The surface this binder covers is formed mostly by a helix near the end of the target, a protein containing a bacterial Type IV pilus assembly PilZ domain. The helix presents acidic Asp98, Asp106 and Asp110 alongside Lys101, Gln102, Leu105, Val108 and Ile109, with His111 and His112 at its end. Beside it lie the loop residues Thr36 and Thr37 and an early strand running through Arg5, Gly6, Ser7 and Val8. It is a mixed surface, with negative charge, greasy patches and exposed strand backbone close together. Both the structures and the binding outcomes described here were computed from models of the two proteins together; nothing was measured.

The target sequence is: MDEKRGSVRWNIILPIRYMGFAKHNEGYARTKDLSTTGACVETVEKHEPGDKLNVMFEFPDVEGTVCVESEVIWQKHSQGFQEEYNYLTGLAFRRIRDCHKQCILDYVIDHHPQQLRERWWQGV

The binder is a nanobody, numbered sequentially along its chain, and it began as: QVQLVESGGGLVQAGGSLRLSCAASGFTSDFAIMHWYRQAPGKEREWVAAIRAGKGITHYADSVKGRFTISRDNAKNTVYLQMNSLKPEDTAVYYCNVPEYYGSGSYENYWGQGTQVTVSA

The first trial modelled the binder carrying Arg52Asn, in the second binding loop (CDR2), and it was predicted to underperform the baseline in binding the target. The change swapped a long, positive side chain for a short, neutral one. The starting design had no reliably modelled placement on the target, and neither did the variant, so no contacts explain the result.

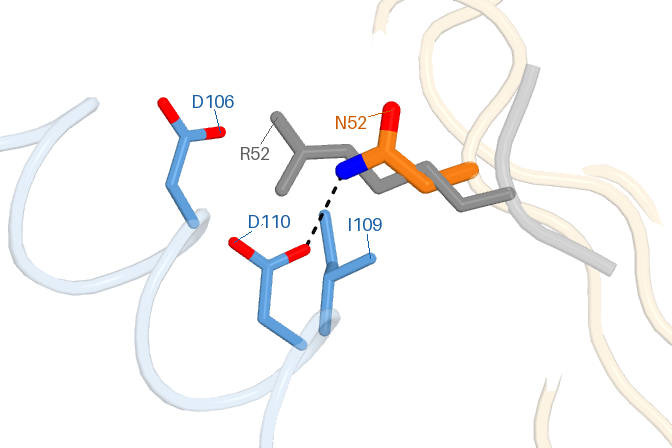
Close-up of Arg52Asn, with the old side chain gray, the new one orange and target residues Asp106, Ile109 and Asp110 blue. Each close-up shows one of several predicted models, with close polar atoms joined by dashes; the text follows the consensus of the predictions, so the two can differ.

The Tyr102Trp variant, changed in the long third loop (CDR3), was predicted to lose affinity. One large aromatic side chain replaced another, trading a hydroxyl for a bulkier ring system. With neither version placed reliably, the contacts leave the loss unexplained.

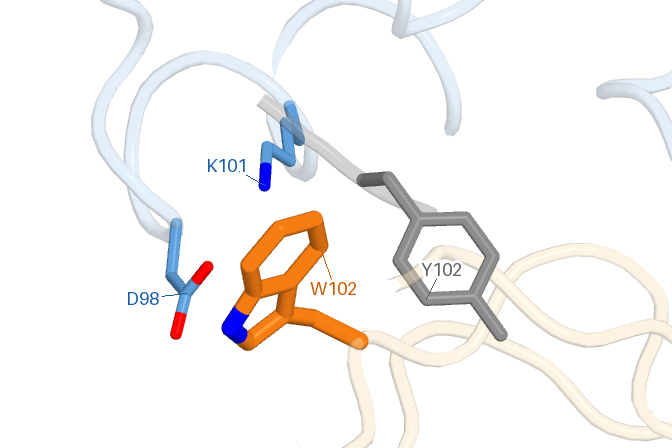
Close-up of Tyr102Trp, the old binder laid onto the new pose, near target residues Asp98 and Lys101.

The next trial combined three CDR3 changes, Tyr101Ile, Tyr102Met and Glu108Gln. Against the baseline, they were predicted to leave the binder a poorer one. Together they removed two aromatic rings and one negative charge. Either loss might have mattered, but without a dependable pose the three cannot be told apart.

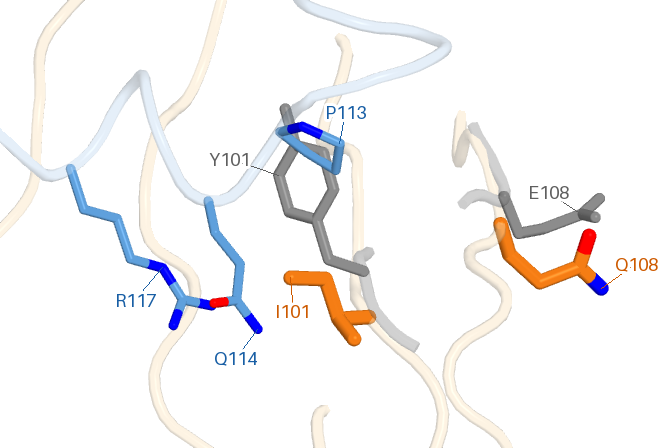
Close-up of Tyr101Ile and Glu108Gln, the old binder laid onto the new pose, near target residues Pro113, Gln114 and Arg117.

The fourth trial carried Arg52Asn again, now with Tyr102Glu and Tyr107Gln, and this version too was predicted to underperform the baseline. It gave up a positive charge in CDR2 and two aromatic rings in CDR3, and added a negative charge. That charge may sit poorly near an acidic helix, though no trusted contacts were available to test the idea.

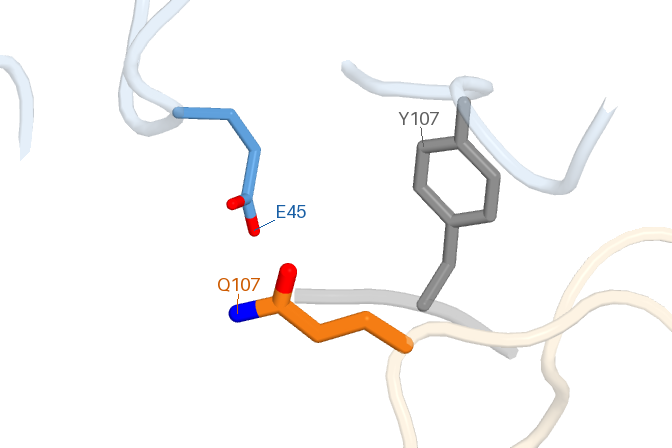
Close-up of Tyr107Gln, the old binder laid onto the new pose, near target residue Glu45.

The variant with Tyr101Glu, Asn109Phe and Tyr110Arg, all in CDR3, was predicted to lose affinity. The set moved charge and aromatic bulk around the loop, but the model again gave no firm placement, so the loss cannot be assigned to any one of them.

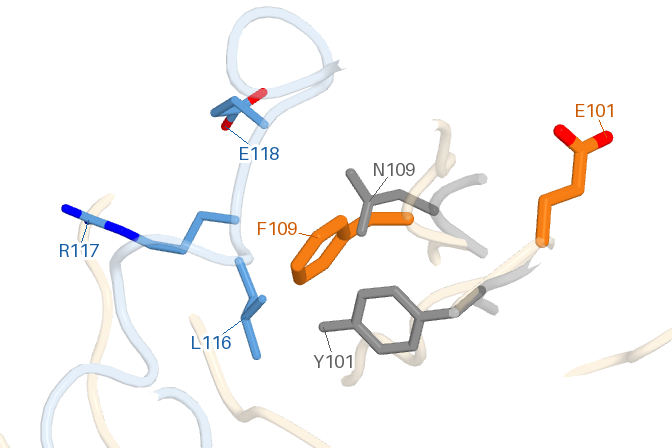
Close-up of Asn109Phe and Tyr101Glu, the old binder laid onto the new pose, near target residues Leu116, Arg117 and Glu118.

Against the baseline, Ser106Thr in CDR3 was predicted to leave the binder a better one, and it was carried forward. The new threonine lightly touched the target's Arg5, Gly6 and Ser7 on the early strand. The change kept the hydroxyl and added one methyl group, which may have given the side chain a little more surface to rest there. The old serine had no reliable pose for comparison.

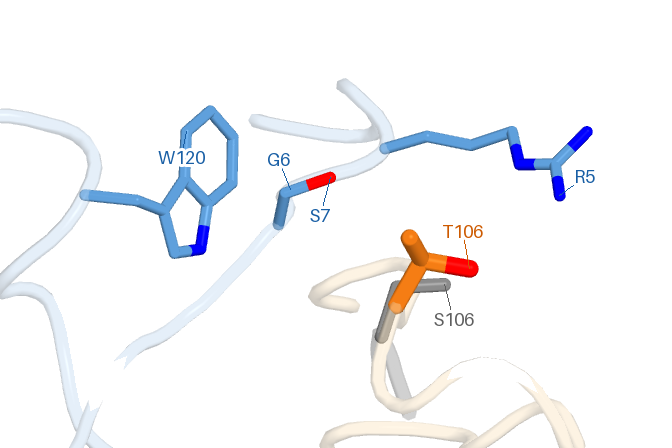
Close-up of Ser106Thr, near target residues Arg5, Gly6, Ser7 and Trp120.

With Thr106 in the baseline, the binder's contacts could be read. The seventh trial modelled it carrying Arg52Asn, Lys55Arg and Gly103Leu, which was predicted to underperform the baseline by a wide margin. In the baseline, Arg52 formed salt bridges with the target's Asp106 and Asp110 and lay against Ile109, Lys55 paired with Asp110, and Gly103 grazed Thr36 and Lys101. The variant lost its reliable placement. Losing the charge at position 52 may have contributed, but this trial could not separate the three changes.

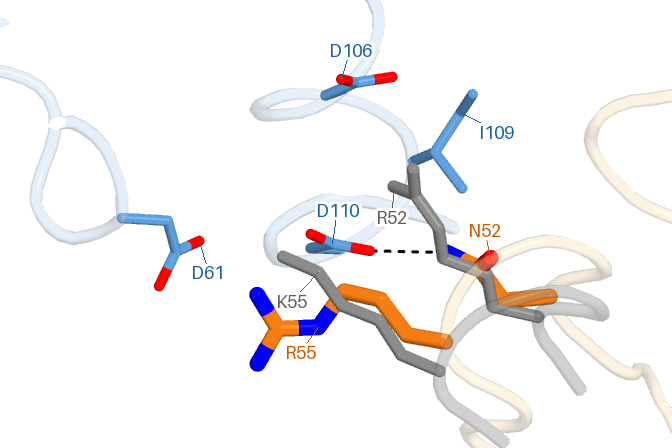
Close-up of Arg52Asn and Lys55Arg, near target residues Asp61, Asp106, Ile109 and Asp110.

The variant with Lys55Arg alone was predicted to lose affinity. The baseline lysine made a salt bridge with the target's Asp110. Arginine has the same charge and could in principle do likewise, yet the variant had no dependable pose, so the contacts do not say why it fell short.

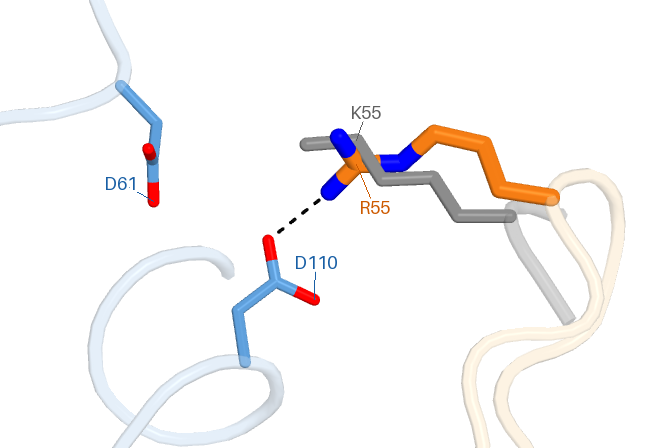
Close-up of Lys55Arg, near target residues Asp61 and Asp110.

Against the baseline, Arg52Asn alone was predicted to leave the binder a far poorer one. It removed the arginine that had paired with Asp106 and Asp110, and no reliable placement remained. Asparagine carries no charge to replace those salt bridges, which probably accounts for some of the large drop.

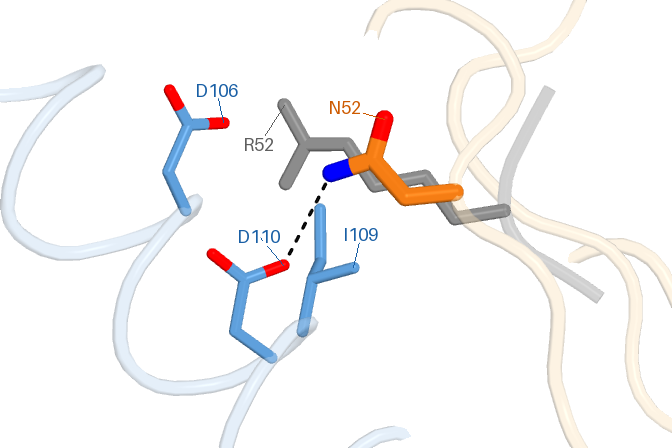
Close-up of Arg52Asn, near target residues Asp106, Ile109 and Asp110.

The tenth trial modelled the binder with Gly103Leu alone, and it was predicted to underperform the baseline. The glycine had only brushed Thr36 and Lys101, so few contacts were at stake. Leucine brought greasy bulk that this version of the binder may not have accommodated, though its pose was too uncertain to show how.

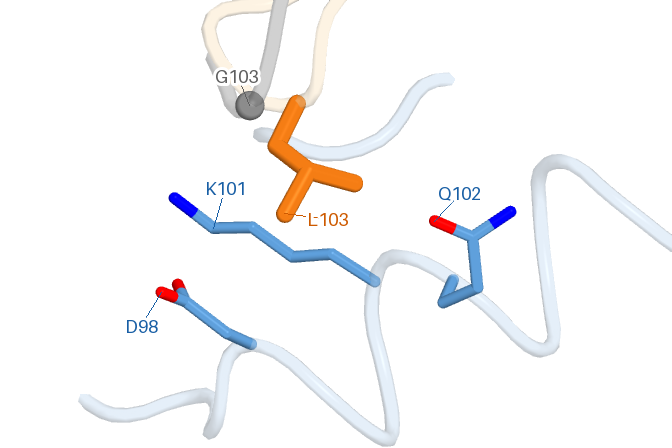
Close-up of Gly103Leu, near target residues Asp98, Lys101 and Gln102.

The variant combining Lys55Arg, Pro99Gln and Gly103Leu was predicted to gain a great deal of affinity, and it became the new baseline. Arg55 now formed salt bridges with both Asp106 and Asp110, where Lys55 had reached only Asp110. Leu103 packed against Asp98, Lys101 and Gln102, while its backbone hydrogen-bonded to Thr36. Gln99 merely grazed Pro113 and Trp120, in place of the proline's light touch on Leu116. Elsewhere, the binder's Phe31 settled against Gln102, Leu105 and Ile109, while a few contacts made by Ile33, Arg52 and Tyr101 were lost. The broader packing is a plausible reason for the gain. Lys55Arg and Gly103Leu had each failed alone, so the benefit belongs to the combination, and the share due to Pro99Gln is unknown.

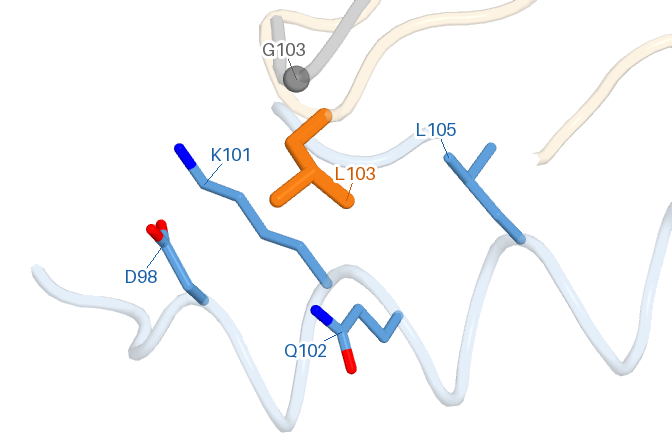
Close-up of Gly103Leu, near target residues Asp98, Lys101, Gln102 and Leu105.

Against this baseline, Arg52Asn was predicted to leave the binder a better one, and it was carried forward. Arg52 had paired with Asp106 and Asp110 and packed on Ile109. Asn52 kept the packing, and its side chain hydrogen-bonded to the backbone of Ile109 and to Asp110. Ile33, His35 and Trp47 of the binder also gained contacts with the target's His112, although Arg55 gave up its salt bridge with Asp106. With Arg55 still supplying positive charge, a short polar side chain may have been enough at position 52.

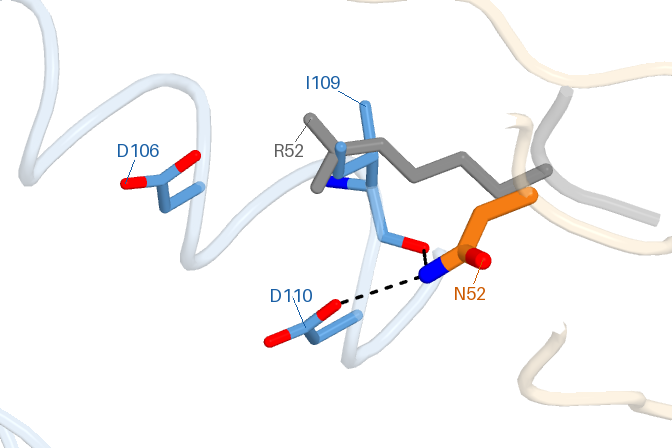
Close-up of Arg52Asn, near target residues Asp106, Ile109 and Asp110.

The next trial modelled the binder with Phe31Gly and Ala32Asn in the first loop (CDR1) and Arg55Gly in CDR2, and it was predicted to underperform the baseline badly. Phe31 had packed on Gln102, Leu105 and Ile109, Ala32 had touched Ile109, and Arg55 had paired with Asp110. The variant had no reliable pose. Removing an aromatic ring and a positive charge together likely hurt, but their shares cannot be separated.

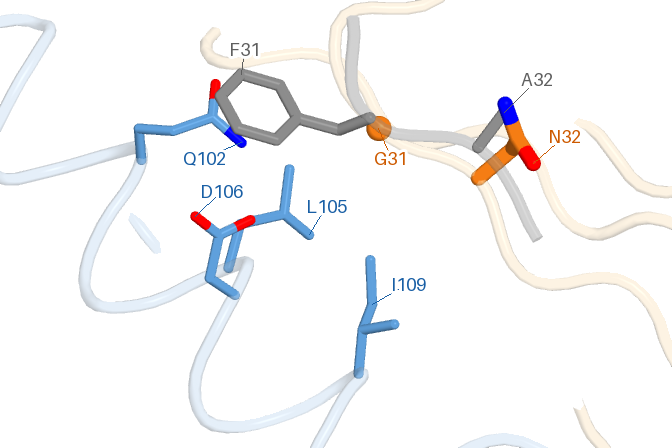
Close-up of Phe31Gly and Ala32Asn, near target residues Gln102, Leu105, Asp106 and Ile109.

The Leu103Ala variant was predicted to lose a great deal of affinity. Leu103 had packed on Asp98, Lys101 and Gln102, and its backbone had bonded to Thr36. Alanine is also nonpolar but much smaller, so the lost bulk is the likeliest reason, and the model no longer placed the binder firmly.

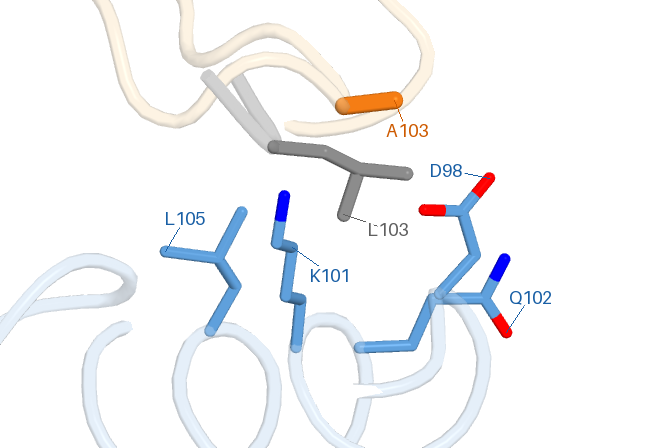
Close-up of Leu103Ala, the variant laid onto the earlier design's pose, near target residues Asp98, Lys101, Gln102 and Leu105.

Against the baseline, the CDR3 changes Ser104Asn, Thr106Ile and Asn109Pro were together predicted to leave the binder a far poorer one. Ser104 had lightly touched Thr36 and Thr37, and Thr106 had packed on Gly6. Asn109 had done more, packing on Lys4, pairing with it backbone to backbone, and using its side chain to bond to the backbone of Glu3. Proline's rigid ring may have disturbed that pairing, but with no reliable pose the three changes stay entangled.

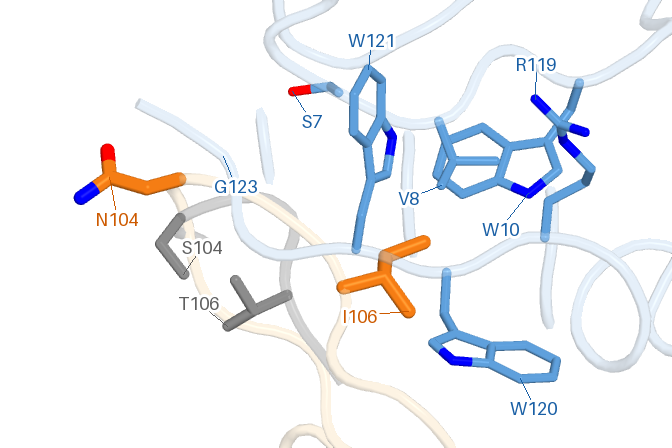
Close-up of Thr106Ile and Ser104Asn, near target residues Ser7, Val8, Trp10, Arg119, Trp120, Trp121 and Gly123.

The sixteenth trial modelled the binder carrying Leu103Arg, which was predicted to fall far short of the baseline. It put a long, charged side chain where leucine had packed on Asp98, Lys101 and Gln102. Repulsion from the target's positive Lys101 may have outweighed any attraction to Asp98, though the variant had no dependable pose to confirm it.

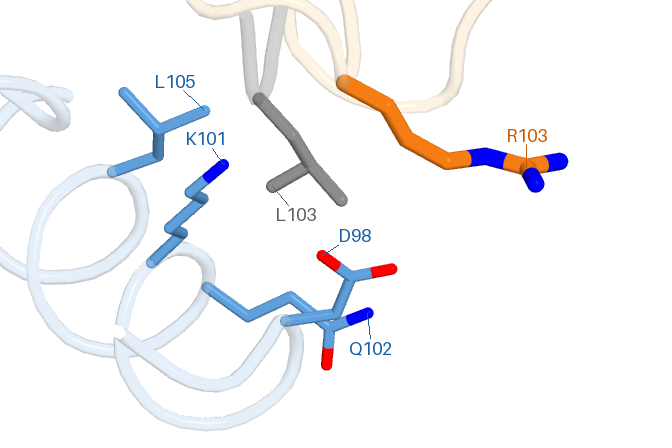
Close-up of Leu103Arg, the variant laid onto the earlier design's pose, near target residues Asp98, Lys101, Gln102 and Leu105.

The variant with Ile33Val in CDR1 and Glu108Asp and Asn109Ser in CDR3 was predicted to lose affinity. This time the pose could be read. Asp108 gained a salt bridge with the target's Arg5, where Glu108 had only grazed Lys4 and Arg5. Against that, Val33 kept Ile109 but lost His112, and Ser109 kept its backbone pairing with Lys4 but lost the packing there and the side-chain bond to Glu3. His35 and Tyr101 also lost contacts, with His112 and Val108. The one new salt bridge apparently did not make up for these losses.

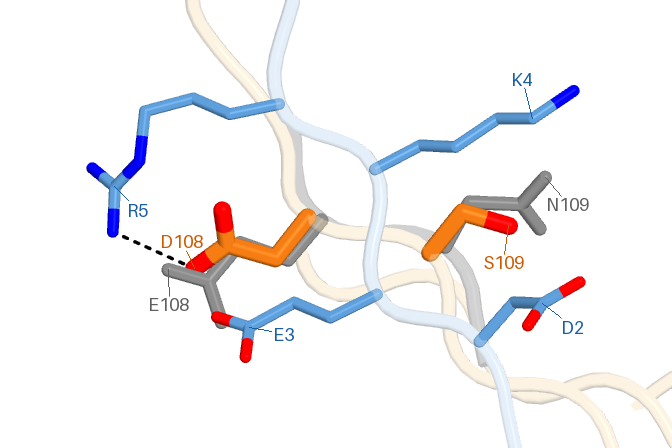
Close-up of Asn109Ser and Glu108Asp, near target residues Asp2, Glu3, Lys4 and Arg5.

Against the baseline, Gly105Asn was predicted to leave the binder a far poorer one. The glycine had paired backbone to backbone with Val8 and bonded through its backbone to Thr36. Asparagine kept the Val8 pairing, and its side chain added bonds to the backbones of Val8 and Thr36 and packing on Val8 and Thr37. Only Tyr101's packing on Val108 was lost, so the contacts do not explain so large a drop; strain from adding a side chain where glycine had none is one possibility.

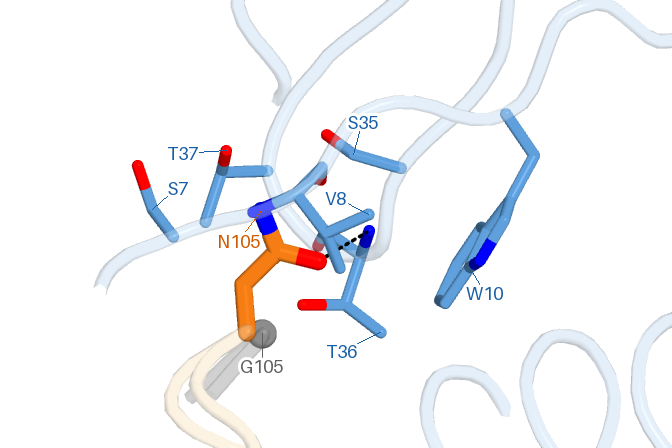
Close-up of Gly105Asn, near target residues Ser7, Val8, Trp10, Ser35, Thr36 and Thr37.

The overall best was therefore the baseline set by the twelfth trial, which differs from the start by Arg52Asn, Lys55Arg, Pro99Gln, Gly103Leu and Ser106Thr and was predicted to bind far better than it: QVQLVESGGGLVQAGGSLRLSCAASGFTSDFAIMHWYRQAPGKEREWVAAINAGRGITHYADSVKGRFTISRDNAKNTVYLQMNSLKPEDTAVYYCNVQEYYLSGTYENYWGQGTQVTVSA

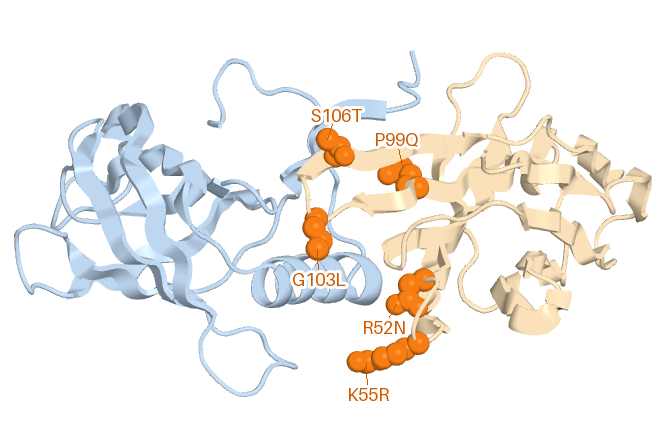
The whole final complex, with the target pale blue, the binder pale orange and the side chains that differ from the start shown as orange spheres.

For this target, the predictions favor a binder that meets the acidic, partly greasy helix with CDR1 and CDR2 while CDR3 runs along the early strand. At position 55 they favor a positive side chain facing Asp110, with arginine preferred only in the company of the other changes. Position 52 depends on context: asparagine was unfavorable until Arg55, Gln99 and Leu103 were all present, then favorable. Position 103 wants leucine's greasy bulk in that same setting, where alanine and arginine both fared far worse. In CDR1, Phe31 and Ile33 offer nonpolar surface to Leu105, Ile109 and His112; trimming them coincided with losses, though always alongside other changes.

Along the strand, position 106 favors a small side chain with a hydroxyl, threonine over serine, while isoleucine was tried only in a losing group. Position 105 is best left as glycine, even though asparagine appeared to add contacts. Asn109 seems worth keeping for its links to Glu3 and Lys4, since every group that replaced it did worse, but it was never tested alone. Tyr101 and Tyr107 also contribute broad aromatic contacts in the final model, and replacing them is a risk, though the evidence again comes only from combined changes. Above all, the predictions warn against judging a change by one background, or by its count of new polar contacts.